# Refining a Minibinder Against a Bacterial Glycogen-Binding Domain

Target sequence: MATHNAGKKKVVFSCKANPGDEVFIAGSFNDWEPAAIPLVDEKGDGNFQKTLFLPKGRHEYKFVINGVWSLDTSCPEWTSNGMGSLNSVIDVQ

Starting minibinder: SRRRRIIEFLEKKLEMAKNGGPNAQEDYDDILVLKRHMTADEQEKAEELMEAIEEYKKVESISEEAREEAKEEIIEKYEELLEVLNQ

Here is the predicted structure of the unmutated complex.
């Protein structure tokens, strides 16, 4: 039985930044650890990507670009984070 | 409602700007995302707010006087945006 991915769905995250930047994703799914999940700019053109397998349901996240927390401005859903800013929201089906 | 959530969020941001000052990059991105849900007239006010935030970012480390003037502009633009949102 494959317990790591049971009930999880494939989600691809994309972040536009500068080539050479250090880009991570943090969210409810990794306890908001700012440097645990890196995105990769495979083509060197500033398009950073990461595939995660997430449980169905609602997840909140942000990007961390060169140590700076950044909203995913391409994500259509958001919520207030209680600290005076927004988090991006996905609802995994 | 989404409109009510936007108004409440912006009211909180206005209070934060008055009491401790704006967080320019986060505030800019937050307004950019929220602007997508606004009417054309409301978007014009949101863009004026975003311009004020960018000016604050440029001057905030140059002098205390310039920073405070830019902060007052941000406060004014929040108030103008909230006024049209509440019509």
């Amino acid at each position: 039985m494959a317990t790591h991915n049971a009930g999880k769905k494939k989600v691809v995250f994309s972040c536009k930044a500068n080539p050479g930047d250090e880009v991570f994703i943090a969210g409810s799914f990794n306890d908001w650890e700012p440097a645990a999940i890196p995105l990769v700019d495979e083509k060197g053109d500033g398009n950073f990507q990461k595939t995660l397998f997430l449980p169905k349901g609602r997840h909140e996240y942000k990007f961390v670009i060169n140590g700076v927390w950044s909203l995913d401005t391409s994500c259509p859903e958001w919520t207030s984070n209680g600290m005076g800013s927004l988090n991006s929201v996905i609802d995994v089906q | 409602s989404r409109r009510r959530r936007i108004i409440e969020f912006l009211e909180k941001k206005l209070e934060m700007a008055k009491n401790g000052g704006p967080n320019a990059q986060e505030d800019y991105d937050d307004i950019l995302v929220l602007k997508r849900h606004m009417t054309a007239d409301e978007q014009e006010k949101a863009e004026e707010l975003m311009e004020a935030i960018e000016e604050y970012k440029k001057v905030e480390s140059i002098s205390e006087e310039a920073r405070e003037e830019a902060k007052e502009e941000i406060i004014e633009k929040y108030e103008e945006l909230l006024e049209v949102l509440n019509q």

The target was a bacterial protein containing an AMP-activated protein kinase glycogen-binding domain. The site comprised a strand surface bearing W78, L71 and L86, bordered by T73 and a loop from G82 to S85. The binder laid its first two helices and their connecting loop against it. Below, residues numbered 37 or lower are the binder's, and those numbered 62 or higher are the target's.

All structures and binding effects were computed, and none was measured. Each mutant was made from the best design so far and compared with it.

## The helix faces over W78 and the G84 loop

The first mutation was L to M at position 34, in helix 2, where leucine rested on target W78 and L86. The mutant ranked lower. Methionine reached only W78, and binder K12 lost its hydrogen bond to the G82 backbone. Leucine's branched tip probably bridged the two hydrophobic residues better.

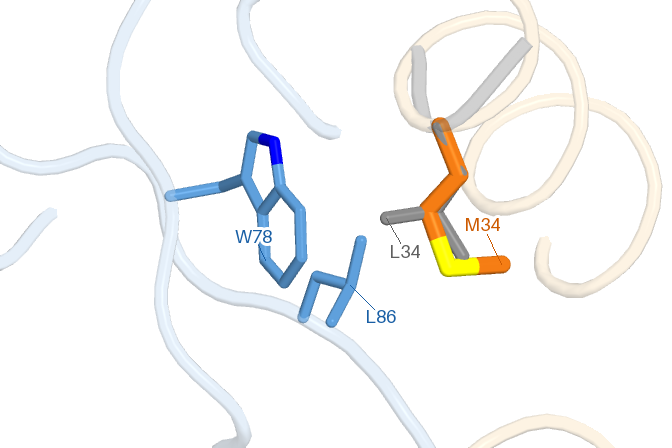
L to M at position 34 beside W78 and L86, with the old side chain gray, the new one orange and target residues blue. In every panel, a dashed line is a polar contact in that particular model; the text goes by what most predictions agree on, which may be fewer bonds.

In helix 1, M to F at position 16 replaced a side chain lying against target G84. The ranking hardly moved, so methionine stayed. Phenylalanine also lay on G84, apparently finding nothing more for its ring to cover, and the K12 bond to G82 was lost.

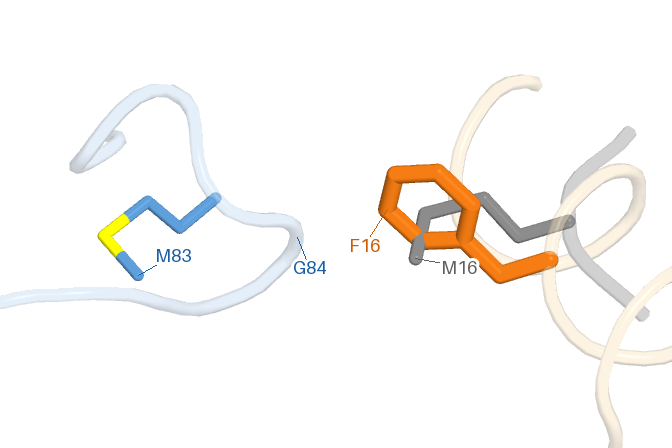
M to F at position 16, near target M83 and G84.

R to K at position 2 exchanged one basic residue for another where helix 1 met target W78. The modelled interaction was essentially unchanged, and arginine was retained. Lysine made the same contact, suggesting that either long chain could serve.

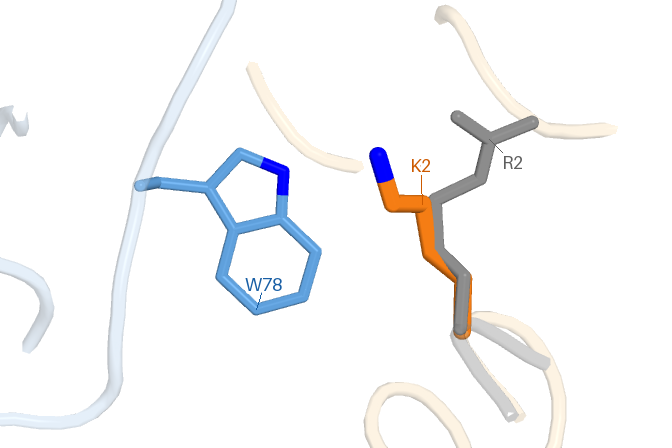
R to K at position 2, beside target W78.

F to W at position 9 enlarged a helix 1 ring that covered target G84, S85 and L86. This was predicted to destabilize the complex greatly. Tryptophan kept S85 and L86 but lost G84, and was probably too bulky to settle against the loop.

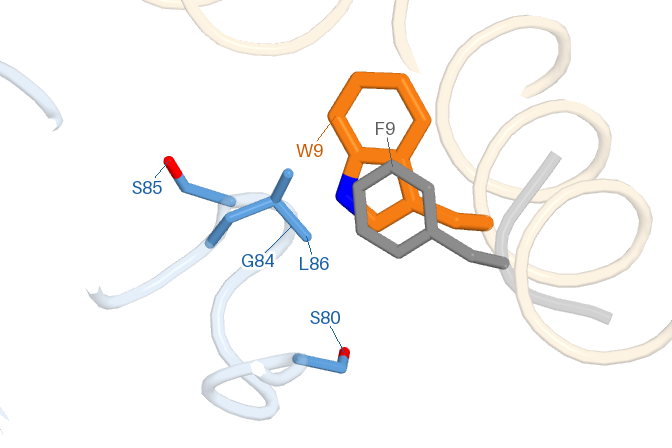
F to W at position 9, with target S80, G84, S85 and L86.

The next mutant combined F to S at position 9 with K to L at position 13, whose lysine touched target G84 and hydrogen-bonded to its backbone. It was a poorer predicted binder. Serine bonded to W78 and S80, leucine met S85, and binder R5 gained a salt bridge to E77, but R2 and V33 left W78. The new polar contacts may not have repaid the lost packing and backbone bond.

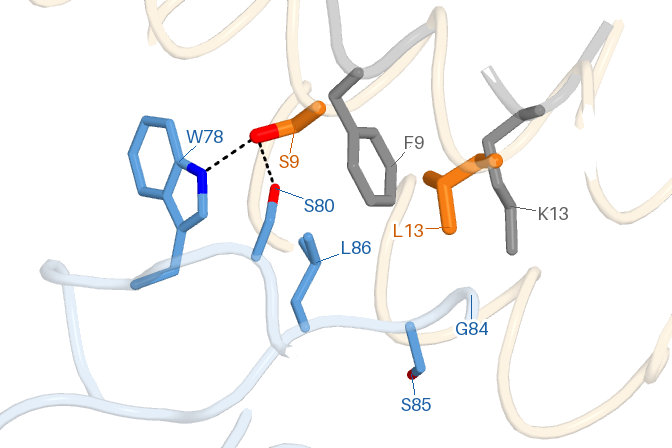
F to S at position 9 and K to L at position 13, with target W78, S80 and G84 to L86.

## The connecting loop and helix 2

G to N at position 21 altered a loop residue that had no persistent contact with the target. The mutant ranked higher and became the best design so far. Asparagine made no lasting contact either, so the gain had no direct explanation at the interface, although the loop's preferred shape may have shifted.

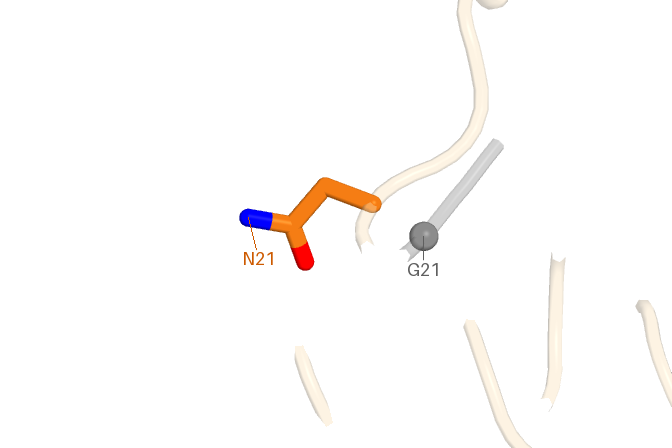
G to N at position 21, with the old binder overlaid on the new pose and no target residue close enough to draw.

V to L at position 33 lengthened a helix 2 side chain nestled among target L71, T73 and W78. The modelled interaction became much weaker. Leucine held L71 and W78, but it and binder D29 and L32 all lacked contact with T73. One extra carbon in a snug space may have pushed the helix away.

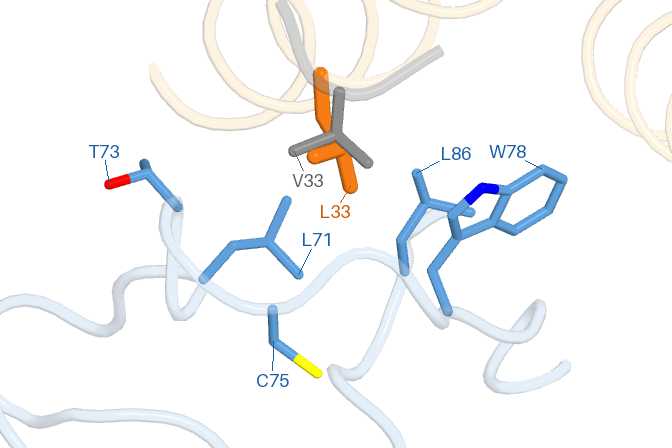
V to L at position 33, among target L71, T73 and W78.

Y offers a far larger side chain than L, and L to Y at position 34 introduced it where leucine spanned target W78 and L86. This mutant was far inferior by the score. Its pose could not be modelled reliably, so crowding by the ring remained only a plausible explanation.

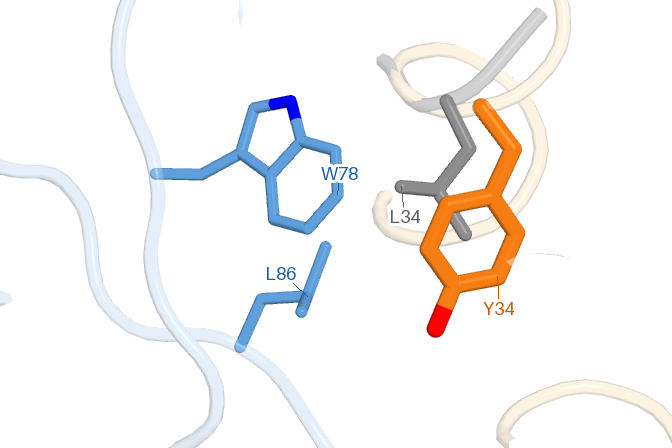
L to Y at position 34, with target W78 and L86.

L to N at position 32 made a helix 2 contact with target T73 polar. The mutant ranked far lower. Asparagine found no stable partner, and binder D29 also slipped off T73. Lost nonpolar packing and asparagine's low helix propensity could both have contributed.

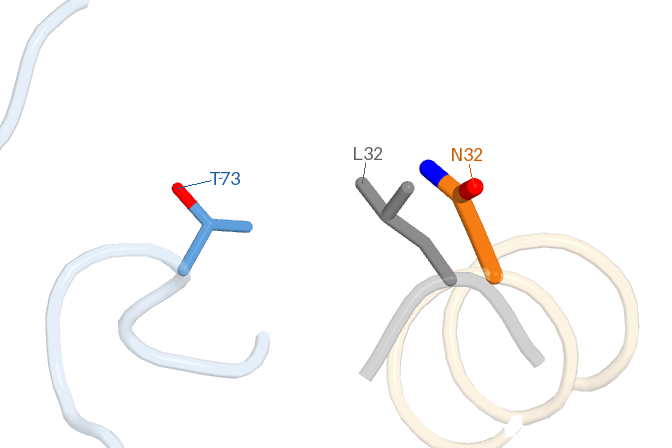
L to N at position 32, near target T73.

F to V at position 9 was paired with D to S at position 29. The phenylalanine covered target G84 to L86, while the aspartate, early in helix 2, touched T73 and by now hydrogen-bonded to S70. The pair was predicted to stabilize the complex and was carried forward. Valine touched only L86, while serine kept the S70 bond, lay against L71 and bonded to its backbone.

Some packing on G84 and S85 disappeared, but binder Q25 and D27 formed main-chain hydrogen bonds with the target W69 backbone, and D27 also bonded to S70. The smaller side chains may have let the loop dock along this strand, though neither mutation could be credited alone.

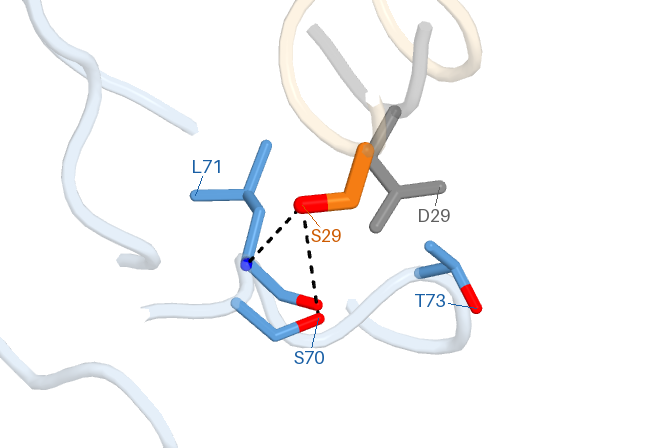
D to S at position 29, with target S70, L71 and T73.

## The rim of W78

R to L at position 36 and H to I at position 37 made two helix 2 residues aliphatic. Arginine had hydrogen-bonded to the target T73 backbone, and histidine had both bonded to W78 and pressed against it. The result was a much poorer predicted binder. Leucine had no regular partner, isoleucine kept only the packing, and helix 1 lost contacts through I6, V9 and K13. Binder N23 gained contacts with W69, but these apparently could not replace the polar anchors.

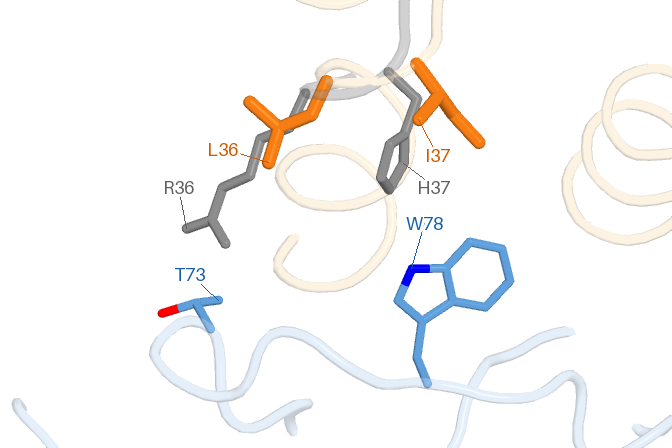
R to L at position 36 and H to I at position 37, with target T73 and W78.

R to E at position 5 reversed the charge of a helix 1 residue with no consistent target contact. The modelled interaction grew stronger, and the mutation was kept. Glutamate lay against W78, so added coverage of the ring was a possible cause, as no new salt bridge appeared.

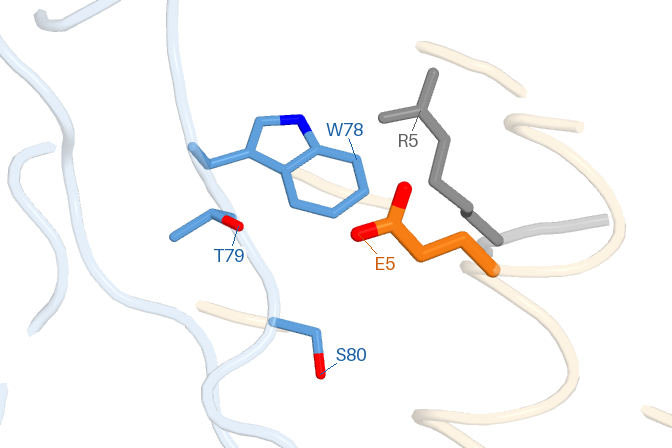
R to E at position 5, with target W78, T79 and S80.

## The W69 strand and the flanking helices

E to N at position 26 accompanied L to V at position 34. The loop glutamate had a salt bridge to target K62 and a hydrogen bond to S85, and the leucine touched W78 and L86. The mutant was inferior by the score. Asparagine rested on V68 instead, valine reached only W78, and both backbone bonds to W69 vanished. Either mutation could have been responsible, since each gave up contacts.

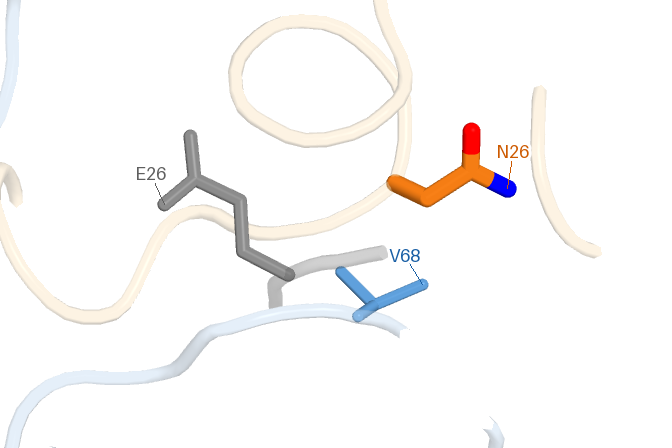
E to N at position 26 near target V68, with the old binder overlaid on the new pose.

E to I at position 26 changed that same partner of K62 and S85 on its own. It was predicted to destabilize the complex. Isoleucine merely grazed target V68, and Q25 and D27 again lost their bonds to W69, despite new contacts elsewhere. This suggested that glutamate's polar contacts helped hold the loop against the strand.

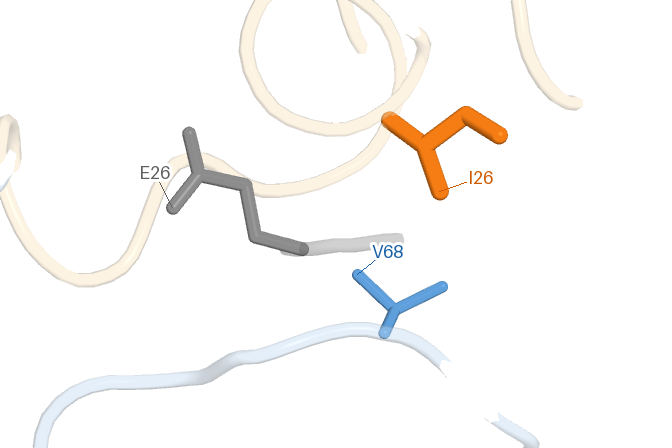
E to I at position 26 near target V68, with the old binder overlaid on the new pose.

M to L at position 16 altered a residue that now only brushed target M83 and G84. The two designs ranked about equally, and methionine remained. Leucine's contact was just as faint, consistent with a tolerant position at the edge of the site.

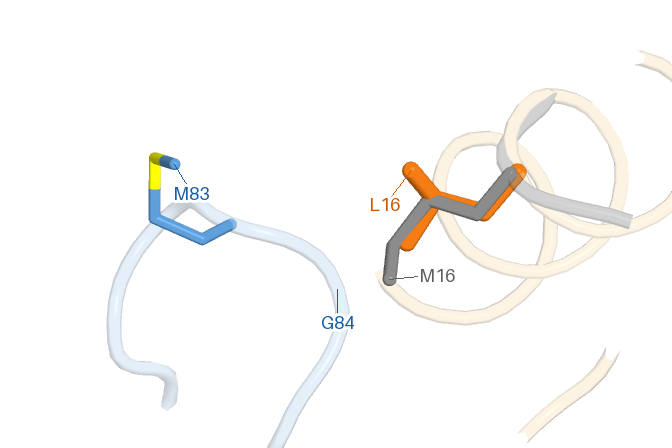
M to L at position 16, near target M83 and G84.

D to G at position 27 came with S to Q at position 29. The aspartate had bonded to target W69 and S70, and the serine to the L71 backbone. The modelled interaction weakened. Glutamine kept the L71 bond and added contacts with S70 and T73, but glycine disengaged and binder Q25 lost W69 too. A more flexible loop was a possible cause, though the two effects were not separated.

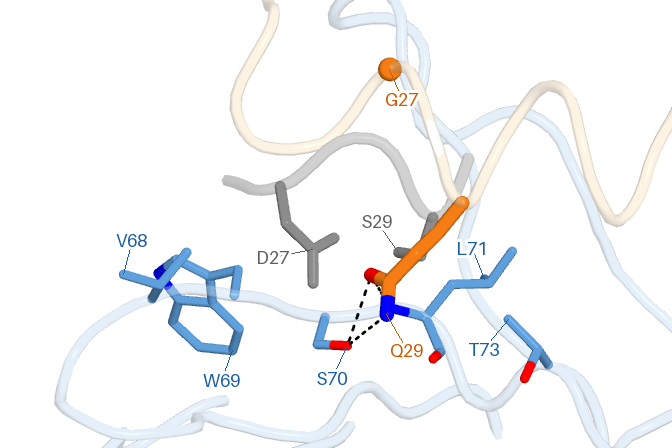
D to G at position 27 and S to Q at position 29, with target W69, S70, L71 and T73.

H to F at position 37 put a nonpolar ring in place of one that touched and hydrogen-bonded to target W78. The mutant ranked far lower. Phenylalanine packed there without the bond, while binder I6 lost W78, Q25 lost W69 and E26 lost K62. As with isoleucine, packing alone seemed insufficient, perhaps because histidine's bond helped orient the binder.

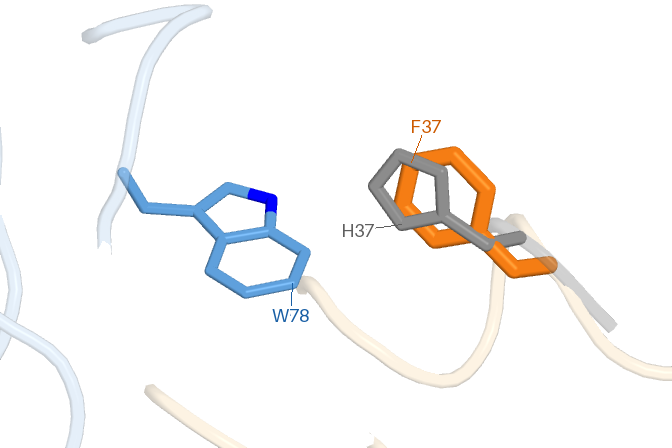
H to F at position 37, beside target W78.

## The interface as a whole

The best design carried R to E at position 5, F to V at position 9, G to N at position 21 and D to S at position 29. It ranked far above the starting design, and its interface was predicted with confidence.

Final sequence: SRRREIIEVLEKKLEMAKNGNPNAQEDYSDILVLKRHMTADEQEKAEELMEAIEEYKKVESISEEAREEAKEEIIEKYEELLEVLNQ

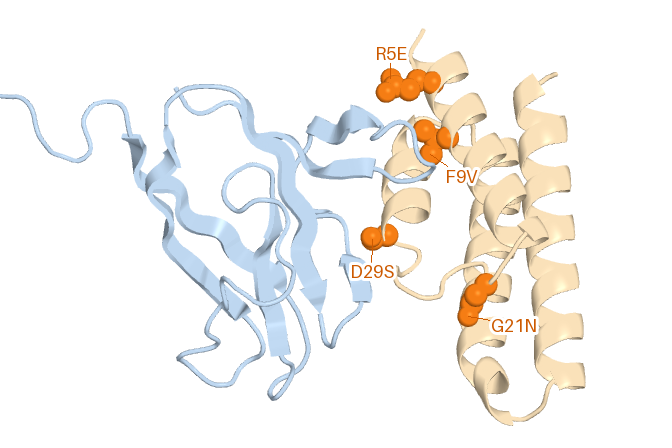
The final complex, with the target pale blue, the binder pale orange and side chains that differ from the start as orange spheres.

The predictions favored a closely fitted hydrophobic center, with binder V33 and L34 over target L71, W78 and L86, and R2, E5 and I6 around W78. They also favored specific polar anchors: H37 bonding to W78, and an acidic residue at position 26 paired with K62. Small residues at positions 9 and 29, tested together, accompanied backbone pairing of Q25 and D27 with W69, and asparagine was preferred to glycine at position 21. K13, D30 and R36 bonded to the target backbone, although none was tested alone.

The predictions disfavored added bulk at positions 9, 33 and 34, asparagine in place of L32, and nonpolar replacements for E26 or H37. Positions 2 and 16 tolerated the substitutions tried. New contacts seldom helped the ranking when they came at the expense of those holding the loop and helices in place.